Engineer: The target is the medium/long-chain acyl-CoA thioesterase YigI from Rhodobacterales: MTMTPADAQSVLEHAFAPWVKALDLTITDISPQGATLTMPITDDLARIGGIISGQALAAMADTSMVFAAMGFLGEPKPVATTNLDTVFLRPGTGDLIRCDAEIVRAGKALIFCRASMTAMPSDKLVATATATFFLPS

The starting minibinder is: QFDEEDFYDVFDEVEDPIEEAQKNPEAIEKLAEKFAEKLEEVKDSKYYDRIRRIFINVLRLIRERQ

Predicted starting complex, target first:
Amino acid sequence: MTMTPADAQSVLEHAFAPWVKALDLTITDISPQGATLTMPITDDLARIGGIISGQALAAMADTSMVFAAMGFLGEPKPVATTNLDTVFLRPGTGDLIRCDAEIVRAGKALIFCRASMTAMPSDKLVATATATFFLPS
Amino acid sequence: QFDEEDFYDVFDEVEDPIEEAQKNPEAIEKLAEKFAEKLEEVKDSKYYDRIRRIFINVLRLIRERQ
């Protein structure tokens, strides 16, 4: 059983809080190994100078890693974040941020993920993140 | 040396107690005891604080569902 990007996009549209949806995230790939999302750098999400906010990057990372977990599970099971650690490396400028989220380790109750956020079109690494998700049974 | 693979192994070792505590509310104290034992075993690791935070949040999340 696998989720498609269209399935994941539908989950985002119907099951996430309105402020998360305001990030305008697009799921471009999802598989048992991870997920790739994009977030446009819009005036609503950027500071003066066109620099994407750290809050938007942290929310993108958390959401992208949740979809990586759903990709691993093959279904839209709710997961709970136990921790999210985001490291900001460069100002995020340009057209969009691409987040590549991946499964690092998965057990029965805990899924460990990491993510890299790259500004496009420059292809520069802007931020990284890690998260651990708890699977309620 | 306690490396990253050892970090993930900690959580493999407590999988069964976690599953039991999710099923049986009375098992949560045993889970907390198991977590404390594991934390003592890894107290000198550079991963200690990260493991502790995950354990605390797992206990909180289980309690919230009960």
């Amino acid at each position: 059983m696998t989720m498609t990007p269209a399935d994941a996009q539908s989950v985002l549209e119907h099951a996430f809080a309105p402020w998360v949806k305001a990030l305008d995230l697009t799921i471009t790939d999802i598989s048992p190994q991870g997920a790739t999302l994009t977030m446009p750098i819009t005036d609503d999400l950027a500071r003066i100078g066109g620099i994407i906010s750290g809050q938007a990057l942290a929310a993108m990372a958390d959401t992208s890693m949740v979809f990586a977990a759903m990709g691993f599970l093959g279904e839209p099971k709710p997961v709970a974040t136990t921790n999210l650690d985001t490291v900001f490396l460069r100002p995020g400028t340009g057209d969009l941020i691409r987040c590549d989220a991946e499964i690092v380790r998965a057990g029965k109750a805990l899924i460990f993920c990491r993510a890299s956020m790259t500004a496009m079109p420059s292809d520069k690494l802007v931020a990284t993140a890690t998260a651990t998700f708890f699977l309620p049974s | 040396q306690f490396d990253e693979e050892d970090f993930y192994d900690v959580f493999d070792e407590v999988e069964d107690p976690i599953e039991e505590a999710q099923k049986n509310p009375e098992a949560i104290e045993k889970l907390a005891e198991k977590f404390a034992e594991k934390l003592e075993e890894v107290k000198d690791s550079k991963y200690y604080d990260r493991i502790r935070r995950i354990f605390i949040n797992v206990l909180r999340l289980i309690r919230e569902r009960q």

Analyst: All structures and binding outcomes here are computed predictions, not laboratory measurements.

Engineer: Is binding preserved, improved, or reduced following F11Y in the binder?

Analyst: Reduced, in the prediction. Both phenylalanine and tyrosine rest against target L110 and F112, so the contacts alone don't explain it. The added hydroxyl may suit this greasy patch poorly. The starting design remains the incumbent, our best so far.

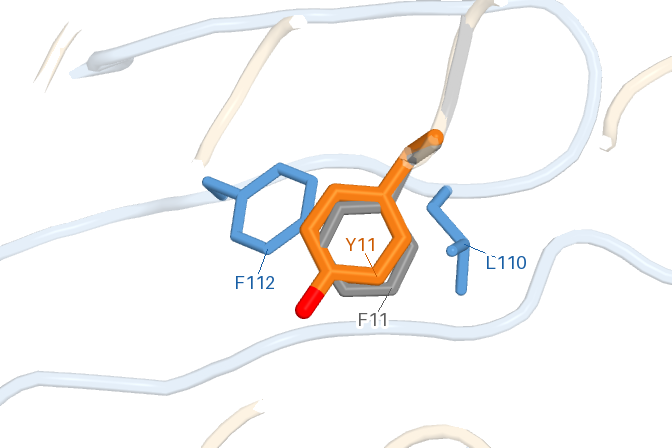
F11Y, with the old side chain in gray, the new one in orange, and target L110 and F112 in blue. Dashes in these pictures mark polar contacts in a single prediction; the discussion ignores those that don't recur across predictions.

Engineer: Could Q22F with R53N boost binding?

Analyst: No, predicted binding falls. Binder F22 still touches target F134 and P136 but loses glutamine's hydrogen bonds to S137. Binder N53 gives up a salt bridge to target D85 and only grazes N83. Either change could be responsible, and neither is kept.

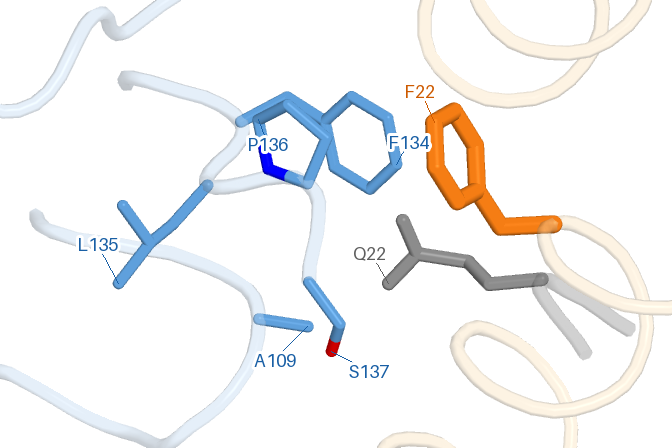
Q22F beside target F134, P136 and S137.

Engineer: Does the E15Q, R53T mutant bind more tightly than the incumbent?

Analyst: Yes, it is predicted to, and both changes carry forward. Binder E15 hydrogen-bonds to the target backbone at K108, whereas Q15 bonds to it at K108, A109 and L110. An amide both donates and accepts hydrogen bonds, which plausibly suits this loop. Binder T53 loses the bridge to target D85 and merely brushes T82. The two effects can't be separated.

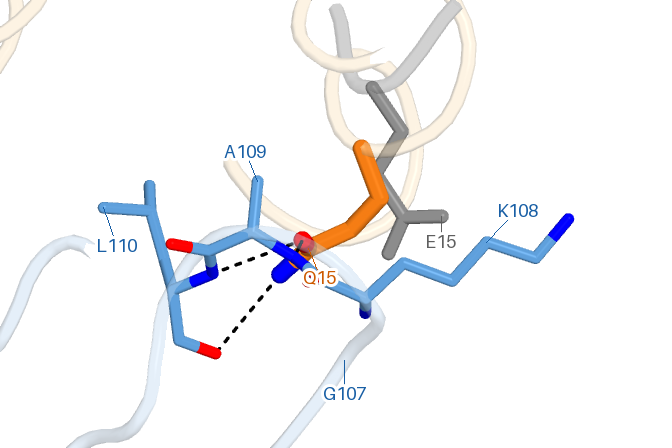
E15Q beside the target loop from G107 to L110.

Engineer: I'm worried F11W with I62M might wreck binding. Should I be?

Analyst: Yes, binding is predicted to worsen sharply. Binder position 11 still meets target L110 and F112, and position 62 still meets target F134. However, binder Q15 loses its bonds to target K108 and L110. Bulky tryptophan may shift the helix, though methionine could contribute.

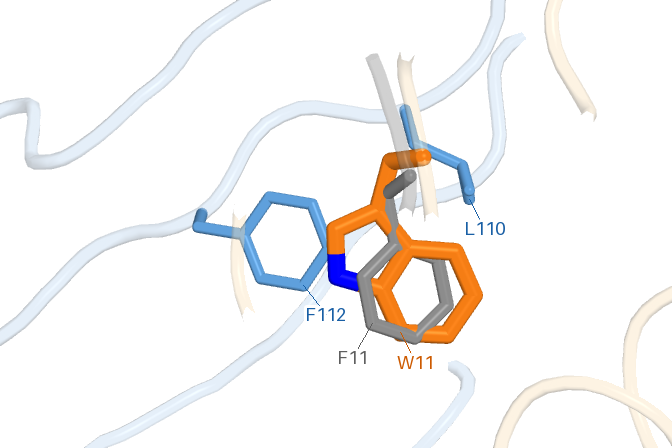
F11W beside target L110 and F112.

Engineer: Label the Y8L, E19Y mutant as gain, loss, or neutral for binding.

Analyst: A predicted gain, making it the incumbent. Binder L8 keeps tyrosine's contacts with target V104, R105 and F112, and binder Y19 lies against target K108 as glutamate does. Elsewhere, binder I18 reaches target F134 and binder R50 pairs with target D85. The helices may seat better, through either change.

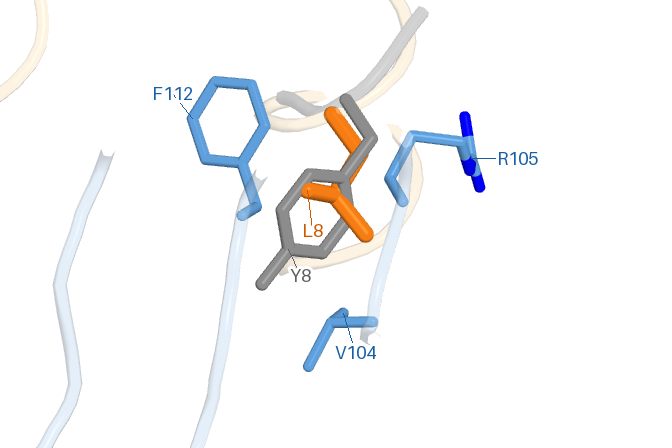
Y8L beside target V104, R105 and F112.

Engineer: Is binding preserved, improved, or reduced following I18W and I54S?

Analyst: Greatly reduced, with no reliable bound arrangement predicted. In the incumbent, binder I18 touches target A109, L110 and F134, while binder I54 touches target N83 and T132. Enlarging one could cause crowding, and making the other small and polar could leave a gap.

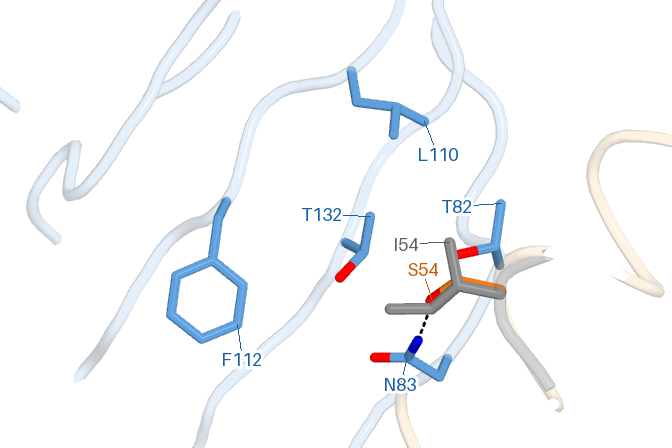
I54S with target N83, L110 and T132.

Engineer: Could E37S strengthen binding?

Analyst: No, binding is expected to stay level. This position on the binder's second helix makes no lasting target contact with either side chain. The incumbent keeps E37.

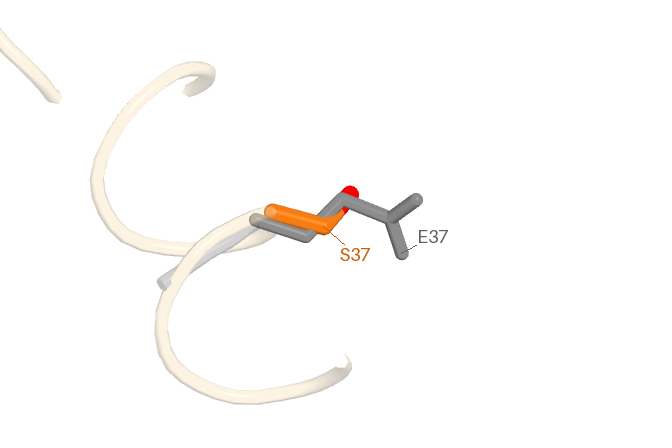
E37S, with no target residue near enough to draw.

Engineer: Does the D16E mutant bind more tightly than the incumbent?

Analyst: No, about as tightly in the prediction, so D16 stays. Both acids form a salt bridge with target K108, suggesting some tolerance for length. Binder R50 loses its bridge to target D85 at no evident net cost.

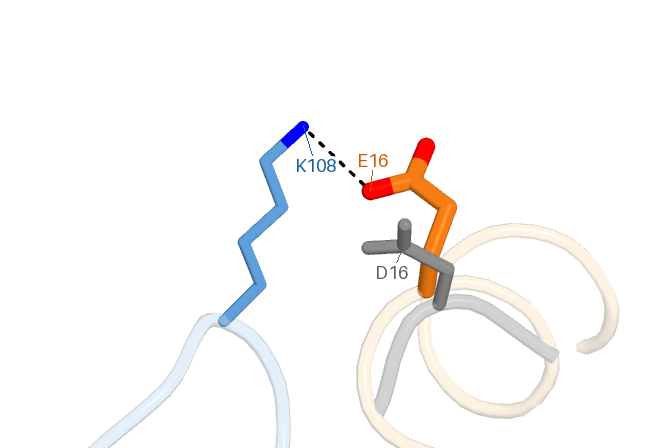
D16E beside target K108.

Engineer: Should I worry that D12L with Q15R might ruin binding?

Analyst: Yes, modelled binding is far worse. Binder L12 cannot keep aspartate's salt bridge and hardly reaches target R105. Binder R15 finds no stable contact, forfeiting glutamine's bonds to the target loop, and binder D16 loses its bridge to target K108. Removing neighbouring polar anchors probably loosens the first helix.

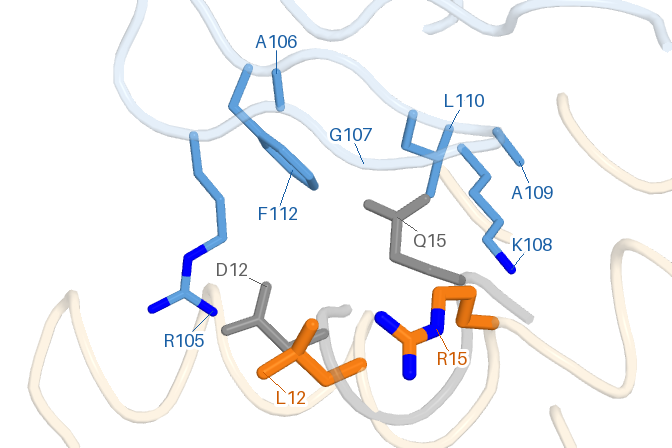
Q15R and D12L near target R105 and G107 through L110.

Engineer: Is Q15N with N57V a gain, a loss, or neutral?

Analyst: A predicted loss. Binder N15 retains glutamine's loop bonds, while binder V57 touches target T82 without asparagine's hydrogen bond to its backbone. Binder D9 and D16 also lose their salt bridges. The missing bond may matter, or the shorter amide may pull the helix out of position.

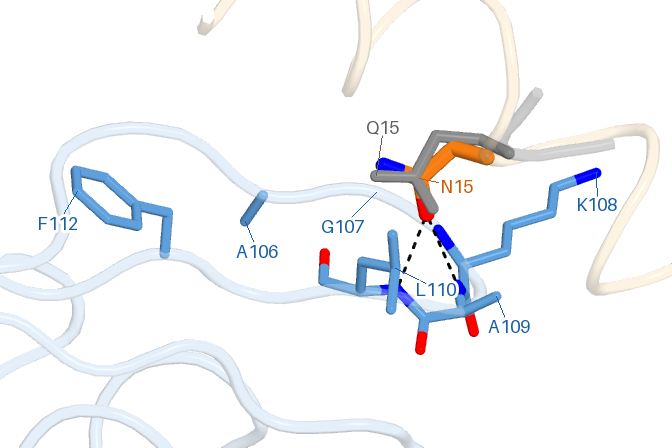
Q15N beside target A106 through L110.

Engineer: Do L8Y and F11L together preserve, improve, or reduce binding?

Analyst: They reduce predicted binding greatly. Binder Y8 has the same target partners as leucine, V104, R105 and F112, while binder L11 keeps target F112 but loses L110. That small difference doesn't readily explain so large a drop, and this mutant can't tell us which change is responsible.

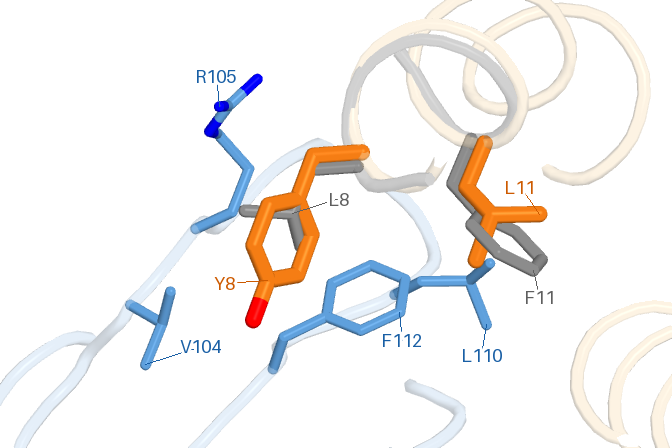
L8Y and F11L with target V104, R105, L110 and F112.

Engineer: Could D12L with Y19W boost binding?

Analyst: No, computed binding weakens. Binder W19 extends beyond target K108 to A109, L135, P136 and S137, but binder L12 again sacrifices the salt bridge to target R105. Both mutants carrying D12L fare worse, hinting that this charge pair matters, though neither isolates it.

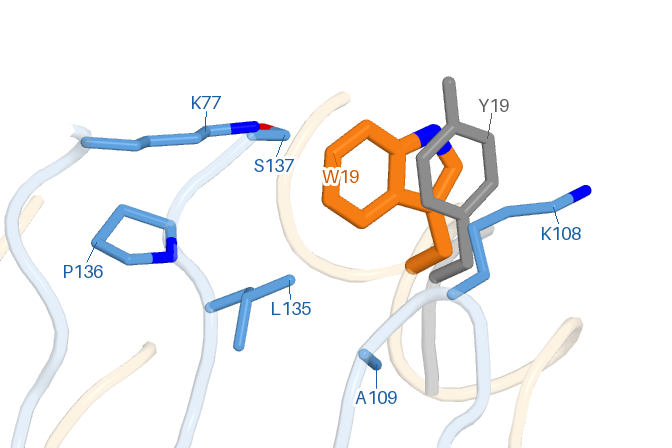
Y19W beside target K108, A109 and L135 through S137.

Engineer: Does the Q15H, Q22F mutant hold the target more tightly than the incumbent?

Analyst: No, far less tightly, by prediction. Binder H15 keeps bonds to the target backbone at A109 and L110 but loses the one at K108. Binder F22 loses contact with target F134 and the backbone bonds at L135 and S137. These rings seem unable to reproduce the glutamines' bonding.

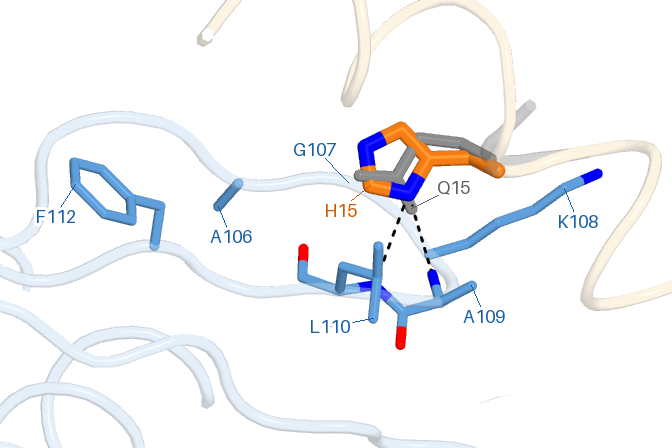
Q15H beside target G107, K108, A109 and L110.

Engineer: I'm worried L61F might spoil binding. Should I be?

Analyst: No, predicted binding is about unchanged. Binder L61 touches target A80 and F134, and phenylalanine adds target T81 and T82. There appears to be room for a ring but no reward, so the incumbent keeps leucine.

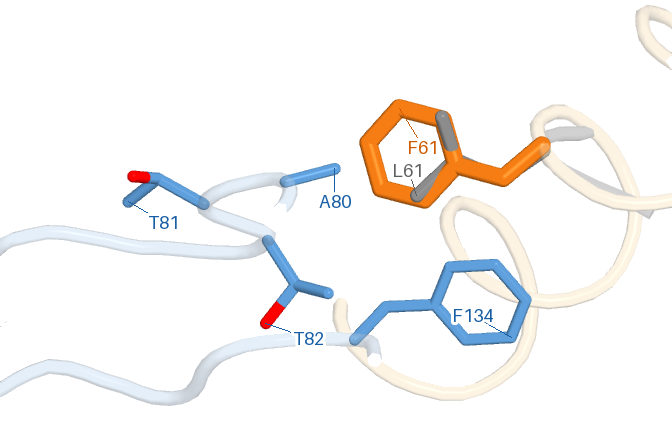
L61F beside target A80, T81, T82 and F134.

Engineer: How would you label Q15L with Q22I: gain, loss, or neutral?

Analyst: A large predicted loss. Binder L15 only skims target A109, and binder I22 retains only target F134. Every hydrogen bond from both glutamines disappears. Hydrocarbon side chains offer no partner for the target's polar backbone groups, which probably explains the drop.

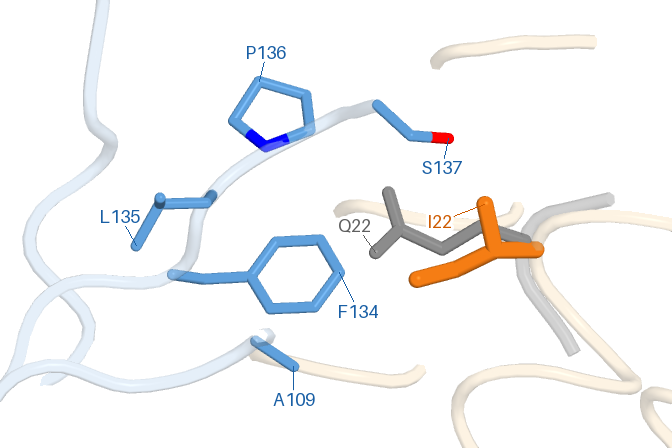
Q22I near target F134 through S137.

Engineer: Is binding preserved, improved, or reduced following F11L alone?

Analyst: Improved in the prediction, giving a new incumbent. Binder L11 keeps target F112 and gives up L110, which binder I54 now touches. The smaller side chain may let the helices settle better. This mutant differs from the much poorer L8Y, F11L mutant only at binder position 8, so leucine is favored over tyrosine there, at least alongside L11.

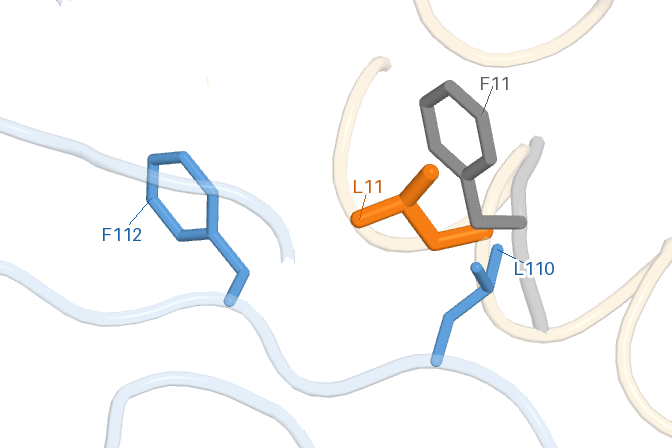
F11L with target L110 and F112.

Engineer: Which design is best overall?

Analyst: This incumbent, carrying Y8L, F11L, E15Q, E19Y and R53T. It is predicted to bind far better than the start, with a confidently modelled interface. Its sequence is: QFDEEDFLDVLDEVQDPIYEAQKNPEAIEKLAEKFAEKLEEVKDSKYYDRIRTIFINVLRLIRERQ

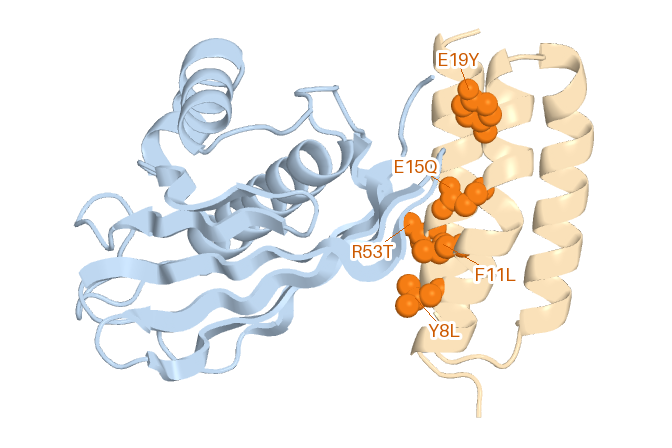
The final complex, with the target in pale blue, the binder in pale orange and the changed side chains as orange spheres.

Engineer: What does this target want from a binder?

Analyst: The predictions favor moderately sized hydrophobic side chains over target V104, L110, F112 and F134. That means leucines at binder positions 8 and 11, probably supported by I18 and I54. Binder position 61 accepts leucine or phenylalanine.

They also favor amides facing the target's backbone: binder Q15 at target K108 through L110, binder Q22 at target L135 and S137, and perhaps binder N57 at target T82. Acids complement the nearby positive charges, with binder D12 facing target R105 and either acid at binder position 16 facing target K108. Much of this is inferred from paired changes.

They disfavor tyrosine or tryptophan at binder position 11, tyrosine at 8 beside L11, and mutants that trade the polar anchors for hydrophobic side chains. A bigger side chain that touches more of the target does not, for that reason alone, improve predicted binding.